A minibinder against bacterial SsrA-binding protein

The surface this binder covers on bacterial SsrA-binding protein is built from several strands, the loops next to them and parts of nearby helices. It mixes hydrophobic side chains and accessible backbone with a number of charged residues. All structures and binding effects described here come from computation, not from experiment.

Target sequence: MVDLNDKTVATNRRARHEYDILDTWEAGLVLQGSEVKSLRESKVQIAESYVRPEGPELWLIGLHINPYSKTGNLATGHEPDQPRKLLMHRKEINQIIDHIDRDGLTVIPLKLYFSKGRAKIEIALARGRKLHDKRQAIAKRESQRETERSMARNQRNRS

Starting binder, 65 residues: MSEEMKRIIEELKEVLGGGKPPADVLIVDDEVMIINAPNFDSDAFDEYEEIMDRLVEQIEREAAQ

Predicted structure:
Amino acid sequence: MVDLNDKTVATNRRARHEYDILDTWEAGLVLQGSEVKSLRESKVQIAESYVRPEGPELWLIGLHINPYSKTGNLATGHEPDQPRKLLMHRKEINQIIDHIDRDGLTVIPLKLYFSKGRAKIEIALARGRKLHDKRQAIAKRESQRETERSMARNQRNRS
Amino acid sequence: MSEEMKRIIEELKEVLGGGKPPADVLIVDDEVMIINAPNFDSDAFDEYEEIMDRLVEQIEREAAQ
Repeated sequence: MVDLNDKTVATNRRARHEYDILDTWEAGLVLQGSEVKSLRESKVQIAESYVRPEGPELWLIGLHINPYSKTGNLATGHEPDQPRKLLMHRKEINQIIDHIDRDGLTVIPLKLYFSKGRAKIEIALARGRKLHDKRQAIAKRESQRETERSMARNQRNRS
Repeated sequence: MSEEMKRIIEELKEVLGGGKPPADVLIVDDEVMIINAPNFDSDAFDEYEEIMDRLVEQIEREAAQ
């Protein structure tokens, strides 16, 4: 039997304390070359990130991938906190967007890993635990403001 | 890199679409990474997955030789 060589890069340990996990999906990531190199060294922070729809696609917001220190020239690497597009089935995307819009739930990453020769992320539909509901709402609004600043910055780069 | 692998990579780049910079596919330590595909339409994900599965299988076949 062929070994699948799954290798965990990062786990969101805080998620299981702060949320009830309702459902999960696996997605791929669109990356830059320098991000790939940093991920292979586990230079990533996943706990502050979340998934947000942008039009008909899902994006991972707030994932921090450290700059790769061995870049040997003046070419710029990646923006550590830039939004990253998720690669997954349209049917799954539509299901997730429906839950976000109708049920007021959030989508968070649980684990970033390599599987079958591909970088993958497990994302989860999650409900904040009762004791922290007000704190979760405040944190979500603050994260949304940060995302809007980040998206505005990316819009300027596209022009 | 073998000619068959190059053909599969070109198919994958075509499904991922163009852009500035254009989409690219890297293989690092037998792992496949998708680079610069912000315009990829998830309606094409089934075709993308089929081609990606062929690429991974080809990598495994060549690594076994």

At the outset, the binder's second strand forms backbone hydrogen bonds with target L31 and G117. The loop that follows passes target K85, E57 and R90, and the binder's second helix lies against target L87, M88, H89 and R118. Every variant is made from, and compared with, the working design, meaning the best one so far. All changes are to the binder.

1. The first variant combines L26E, D41S and D46L, and it underperforms in silico. In the binder's loop, S41 escapes the like charge of target E57 but trades a salt bridge with target R90 for a hydrogen bond. On the helix, L46 touches target H89 without the hydrogen bond that D46 makes. Position 26 has no stable contact either way. Binder V32 and I34 also lose their backbone bonds to the target. Weaker polar pairing may explain the result, though no single change can be blamed.

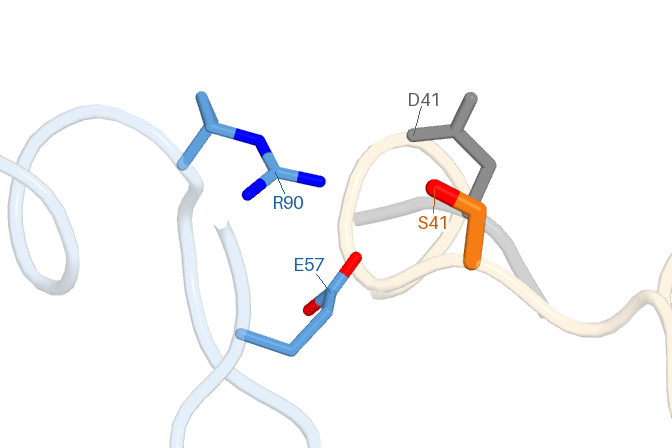
D41S near target E57 and R90, with the old side chain in gray, the new one in orange and target residues in blue. In every panel, a dashed line is a polar contact in that particular model; the text counts only contacts that most of the models share.

2. Together, I35V, P38E and N39G are predicted to improve binding. In the loop, E38 keeps the backbone hydrogen bond to target K85 and adds contact with target W59, which its longer side chain can reach. On the strand, I35 lies against target Q32 whereas V35 only grazes L31, and position 39 stays marginal. Binder E31 loses target F114, and V32 its backbone bond to G117. The W59 contact or a more flexible loop could outweigh these losses. All three changes enter the working design.

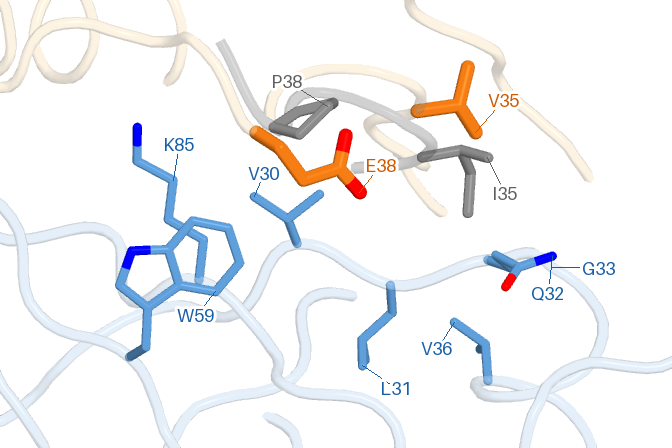
P38E and I35V, shown with target L31, Q32, W59 and K85.

3. With F45L alone, the binder is far less likely to bind, by the model. F45 sits on the second helix, its ring resting against target L87, M88 and H89. With leucine there, the binder cannot be placed reliably on the target. Leucine is also hydrophobic, so the size and flat shape of the ring probably matter.

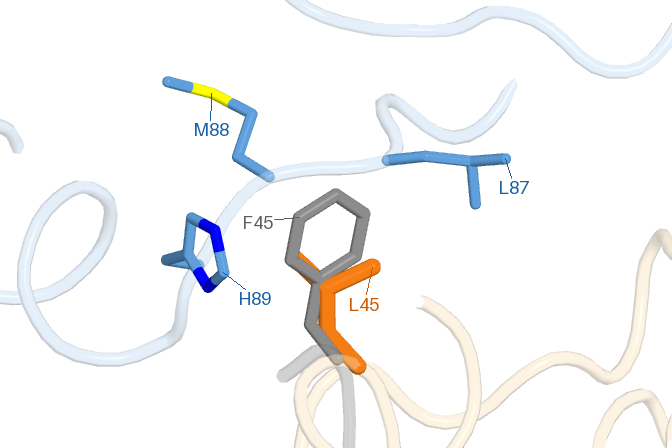
F45L beside target L87, M88 and H89.

4. A37E, D46N and E49D together underperform badly in silico. In the working design, loop residue A37 touches target V30, while helix residues D46 and E49 hydrogen-bond to target H89. The variant yields no trustworthy complex, so its contacts are unknown. A larger, charged group beside a valine could be costly, as could altering both partners of H89, but these effects cannot be separated.

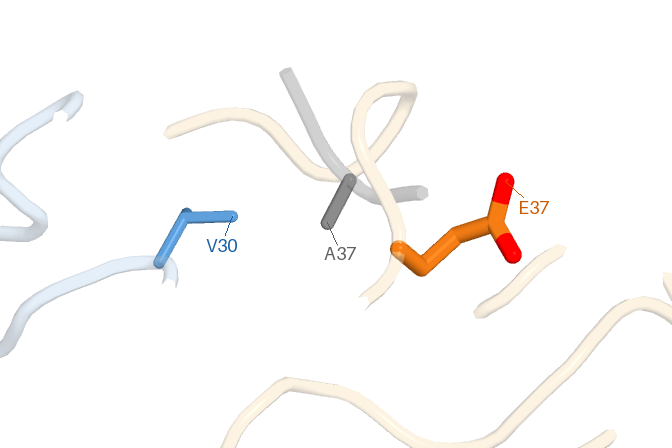
A37E next to target V30.

5. The single change E31I is predicted to improve binding greatly. On the second strand, E31 forms a salt bridge with target R40, whereas I31 settles against target V36, F114 and G117. Binder V32 regains its backbone bond to G117, D29 hydrogen-bonds to R40, and M33 reaches target L31. Isoleucine favors strands and can cover a nonpolar patch without burying a charge, which is apparently worth more than the salt bridge. It is carried forward.

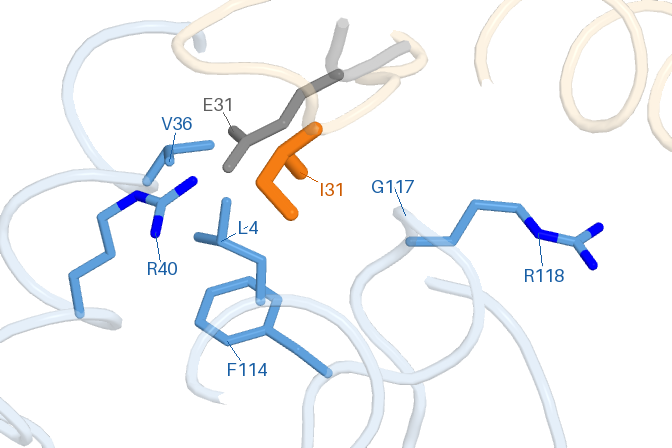
E31I among target V36, R40, F114 and G117.

6. D41Q makes the binder much less likely to bind, by the model. Loop residue D41 lies close to the like-charged target E57, but also pairs with target R90. Neutral Q41 loses that salt bridge and only brushes E57, while binder I34 slips off target L87. As with serine in variant 1, relieving the repulsion does not seem to repay losing the attraction to R90.

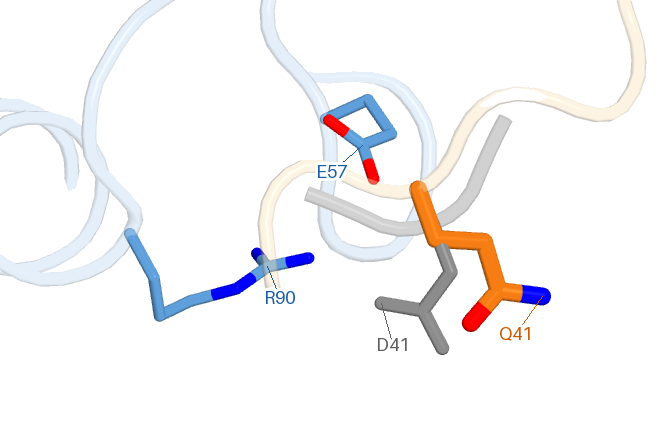
D41Q with target E57 and R90.

7. D46E leaves predicted binding about the same. The longer acid keeps the hydrogen bond to target H89 and also leans against that residue, but binder E49, one helical turn away, loses its own bond to H89. The gain and the loss may simply cancel. The working design keeps D46.

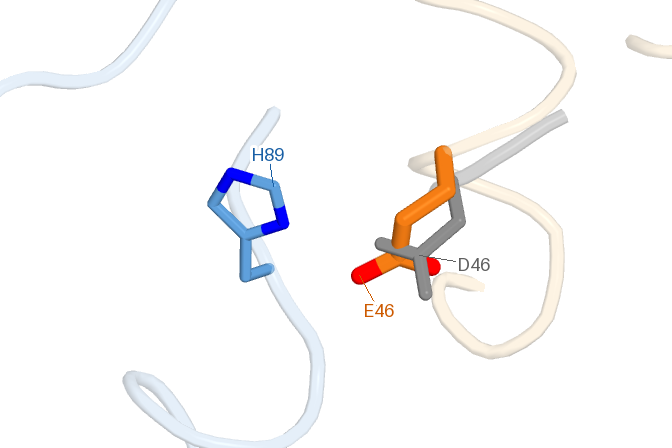
D46E beside target H89.

8. Next comes F40H, which is predicted to impair binding severely. Both the old and new loop residues make a backbone hydrogen bond to target K85 and touch target L87, so the local contacts do not explain the drop. Histidine is smaller and more polar, and may be a poorer neighbor for leucine. Farther away, binder D53 loses its salt bridge with target R118, and V35 its contact with target Q32.

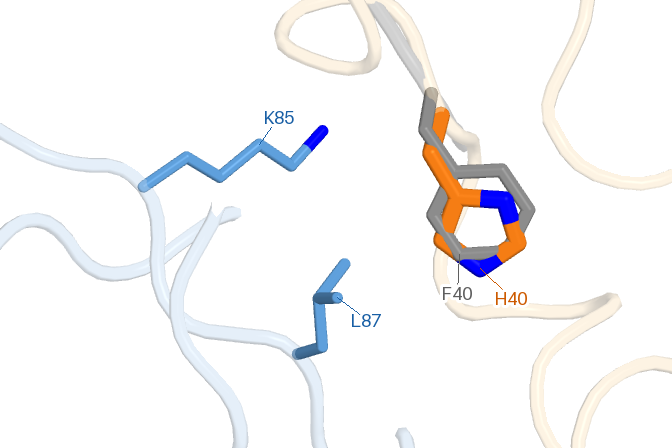
F40H with target K85 and L87.

9. A variant carrying A37E, E38L and F40G is far less likely to bind, by the model. The original loop residues touch target V30, W59 and L87, respectively, and no dependable binding arrangement emerges once they are replaced. Glycine removes the ring at position 40 altogether, and A37E recurs from variant 4. Either could be responsible, and E38L cannot be cleared.

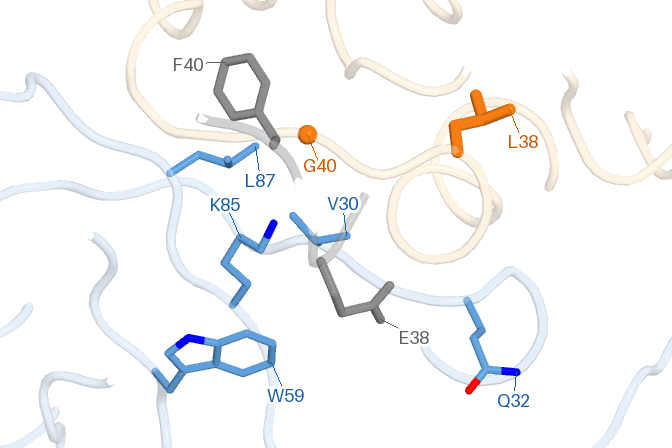
F40G and E38L, shown with target V30, W59, K85 and L87.

10. The pair M33F and V35L outperforms the working design in silico. Both lie on the second strand. M33 touches target L31, Q32, G33 and V36; the phenylalanine keeps L31 and V36 and extends to R40 and F114. L35 covers target L31, Q32 and G33, where valine meets only Q32. On the first strand, binder L26 and V28 now contact target V36 and R40, respectively. Fuller coverage of this largely nonpolar patch is a plausible cause, and the two changes are kept together.

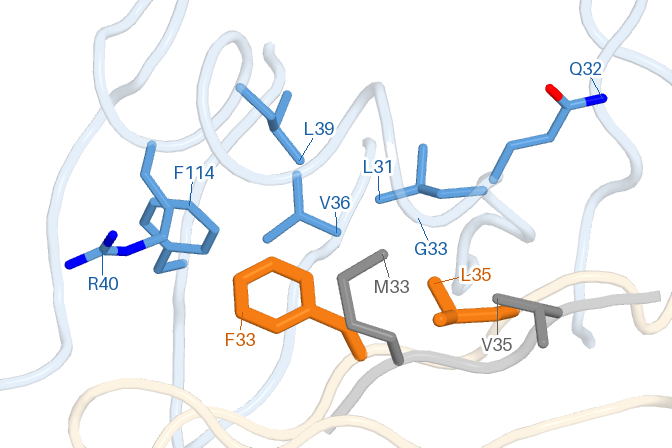
M33F and V35L among target L31, Q32, G33, V36, R40 and F114.

11. With E38W, the binder is about as likely to bind as before, by the model. Tryptophan keeps the contact with target W59 and spreads to V30, L31 and R84. However, this loop position loses its backbone hydrogen bond to target K85, and binder L35 loses target Q32. Touching more of the target brings no net gain here, so E38 stays.

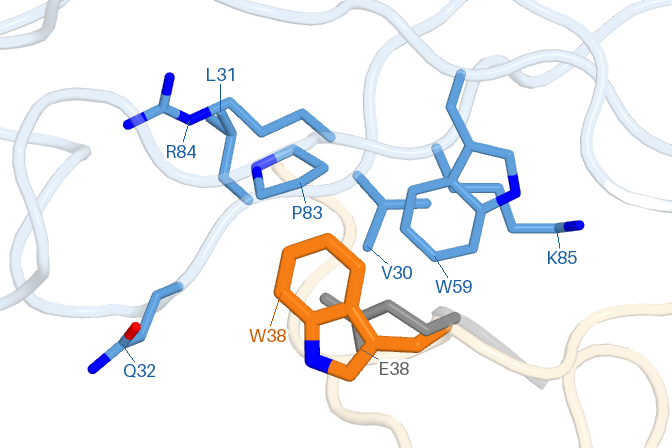
E38W with target V30, L31, W59, R84 and K85.

12. F40L combined with D46A underperforms by a wide margin in silico. L40 preserves the backbone bond to target K85 and the contact with L87, but A46 cannot replace the hydrogen bond to target H89 and makes no lasting contact. Binder E49 gains salt bridges with target R118 and K120, while F33 loses target R40. The missing ring, the missing bond to H89, or both may account for the drop.

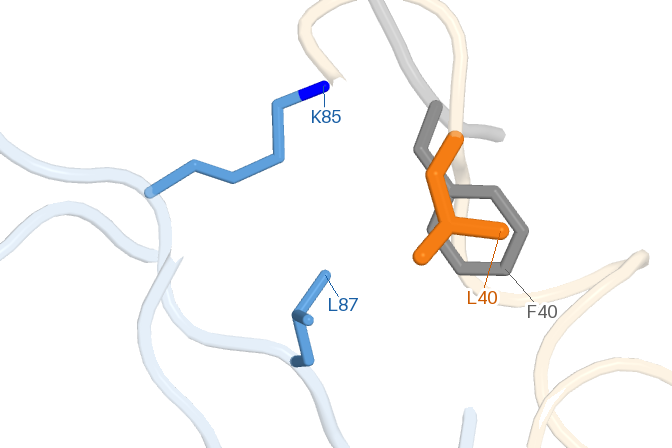
F40L beside target K85 and L87.

13. Taken together, L26F, I31M and F33L are predicted to impair binding sharply. F26 loses the leucine's contact with target V36. M31 meets the same target residues as isoleucine: F114, G117 and R118. L33 touches target G33 and V36 but misses L31, R40 and F114, and binder I34 loses both its backbone bond to L31 and its contact with L87. Every replacement is hydrophobic, which suggests that these strand positions also need the proper shape.

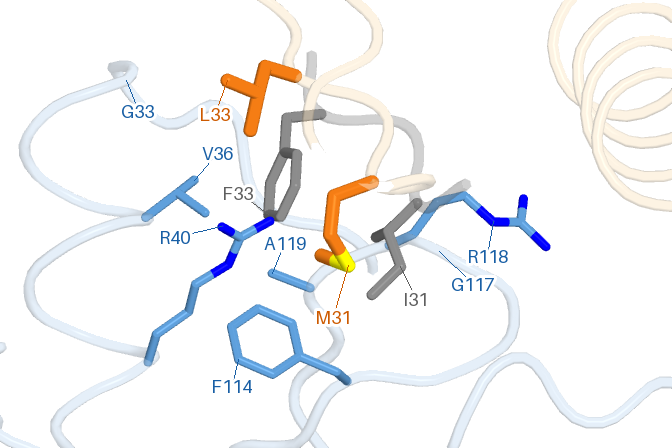
I31M and F33L among target G33, V36, R40, F114, G117 and R118.

14. D30Q, F40Y and F45L give a variant that is much less likely to bind, by the model. Beforehand, binder D30 only skims target G117, while F40 and F45 both rest against target L87. Afterward, the position of the binder is too uncertain to assign contacts. F45L has this effect by itself in variant 3, so little can be learned about the other two changes.

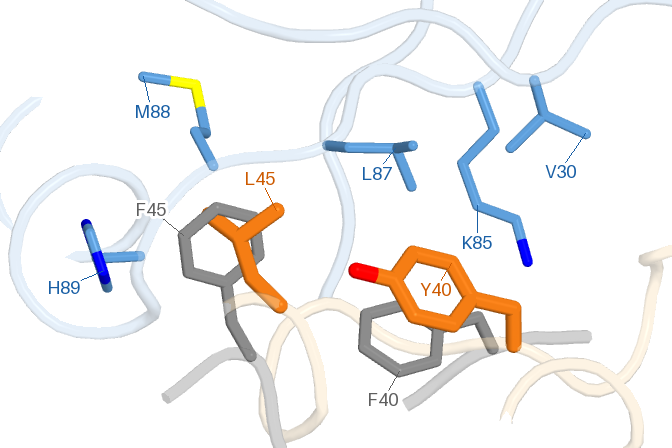
F45L and F40Y, shown with target K85, L87, M88 and H89.

15. On its own, I34N underperforms heavily in silico. In the middle of the second strand, I34 pairs its backbone with target L31 and lays its side chain against L87. N34 makes only faint contact with target L31 and Q32, and the binder shifts, with I31 leaving target F114. Asparagine is polar and less suited to strands, so it may undermine both roles at once.

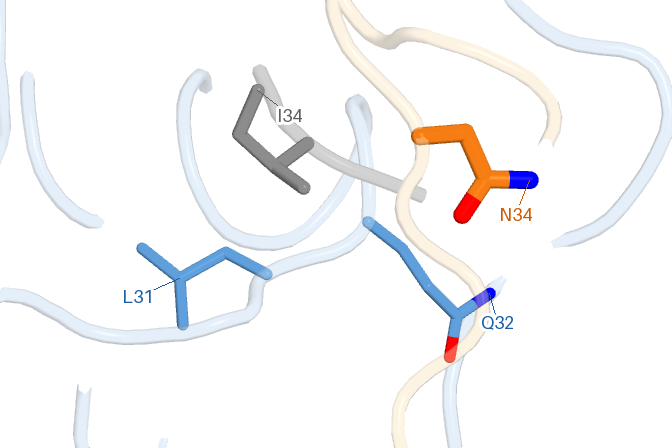
I34N near target L31 and Q32, with the old binder laid onto the new pose.

16. F33W has little effect on predicted binding. The larger ring keeps the contacts with target L31, V36, R40 and F114 and adds L39, while binder L26 loses target V36. The site seems to accept either aromatic residue without rewarding the extra bulk, and F33 remains.

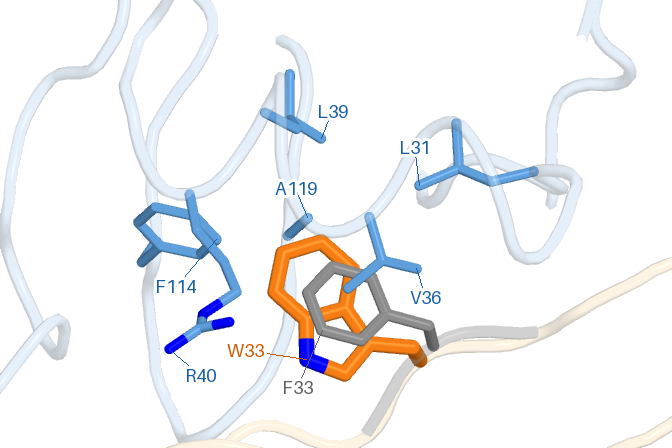
F33W among target L31, V36, L39, R40 and F114.

The best design overall is variant 10, which differs from the start by E31I, M33F, V35L (originally I35), P38E and N39G. It is predicted to bind far better than the starting binder, and its modelled interface is confident.

Final binder: MSEEMKRIIEELKEVLGGGKPPADVLIVDDIVFILNAEGFDSDAFDEYEEIMDRLVEQIEREAAQ

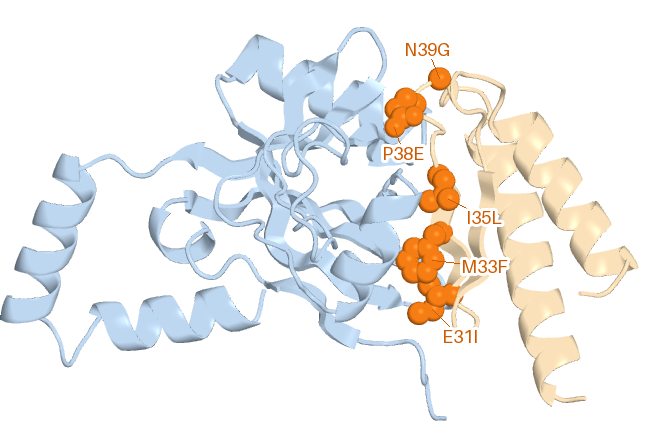
The whole final complex, with the target in pale blue, the binder in pale orange and side chains that differ from the start as orange spheres.

For this target, the predictions favor a binder strand that pairs with the backbone of target L31 and G117 and carries well-fitting hydrophobic side chains. That means isoleucine at binder position 31 against target F114, an aromatic ring at 33 over target V36 and F114, and isoleucine at 34 against target L87. Leucine at 35 also fits, though its benefit is seen only together with M33F. Around target L87, the predictions favor phenylalanine at both 40 and 45.

Among the binder's polar positions, they favor an acid at 41 for target R90, even with E57 nearby, and aspartate or glutamate at 46 for target H89. Binder D29 and D53 retain salt bridges with target R40 and R118, although neither is varied here. Extra bulk at 33 or 38 brings no predicted gain. The choices to avoid are glutamate at 31, asparagine at 34, histidine at 40, glutamine at 41 and leucine at 45. Glutamate at 37 is suspect too, but appears only alongside other changes.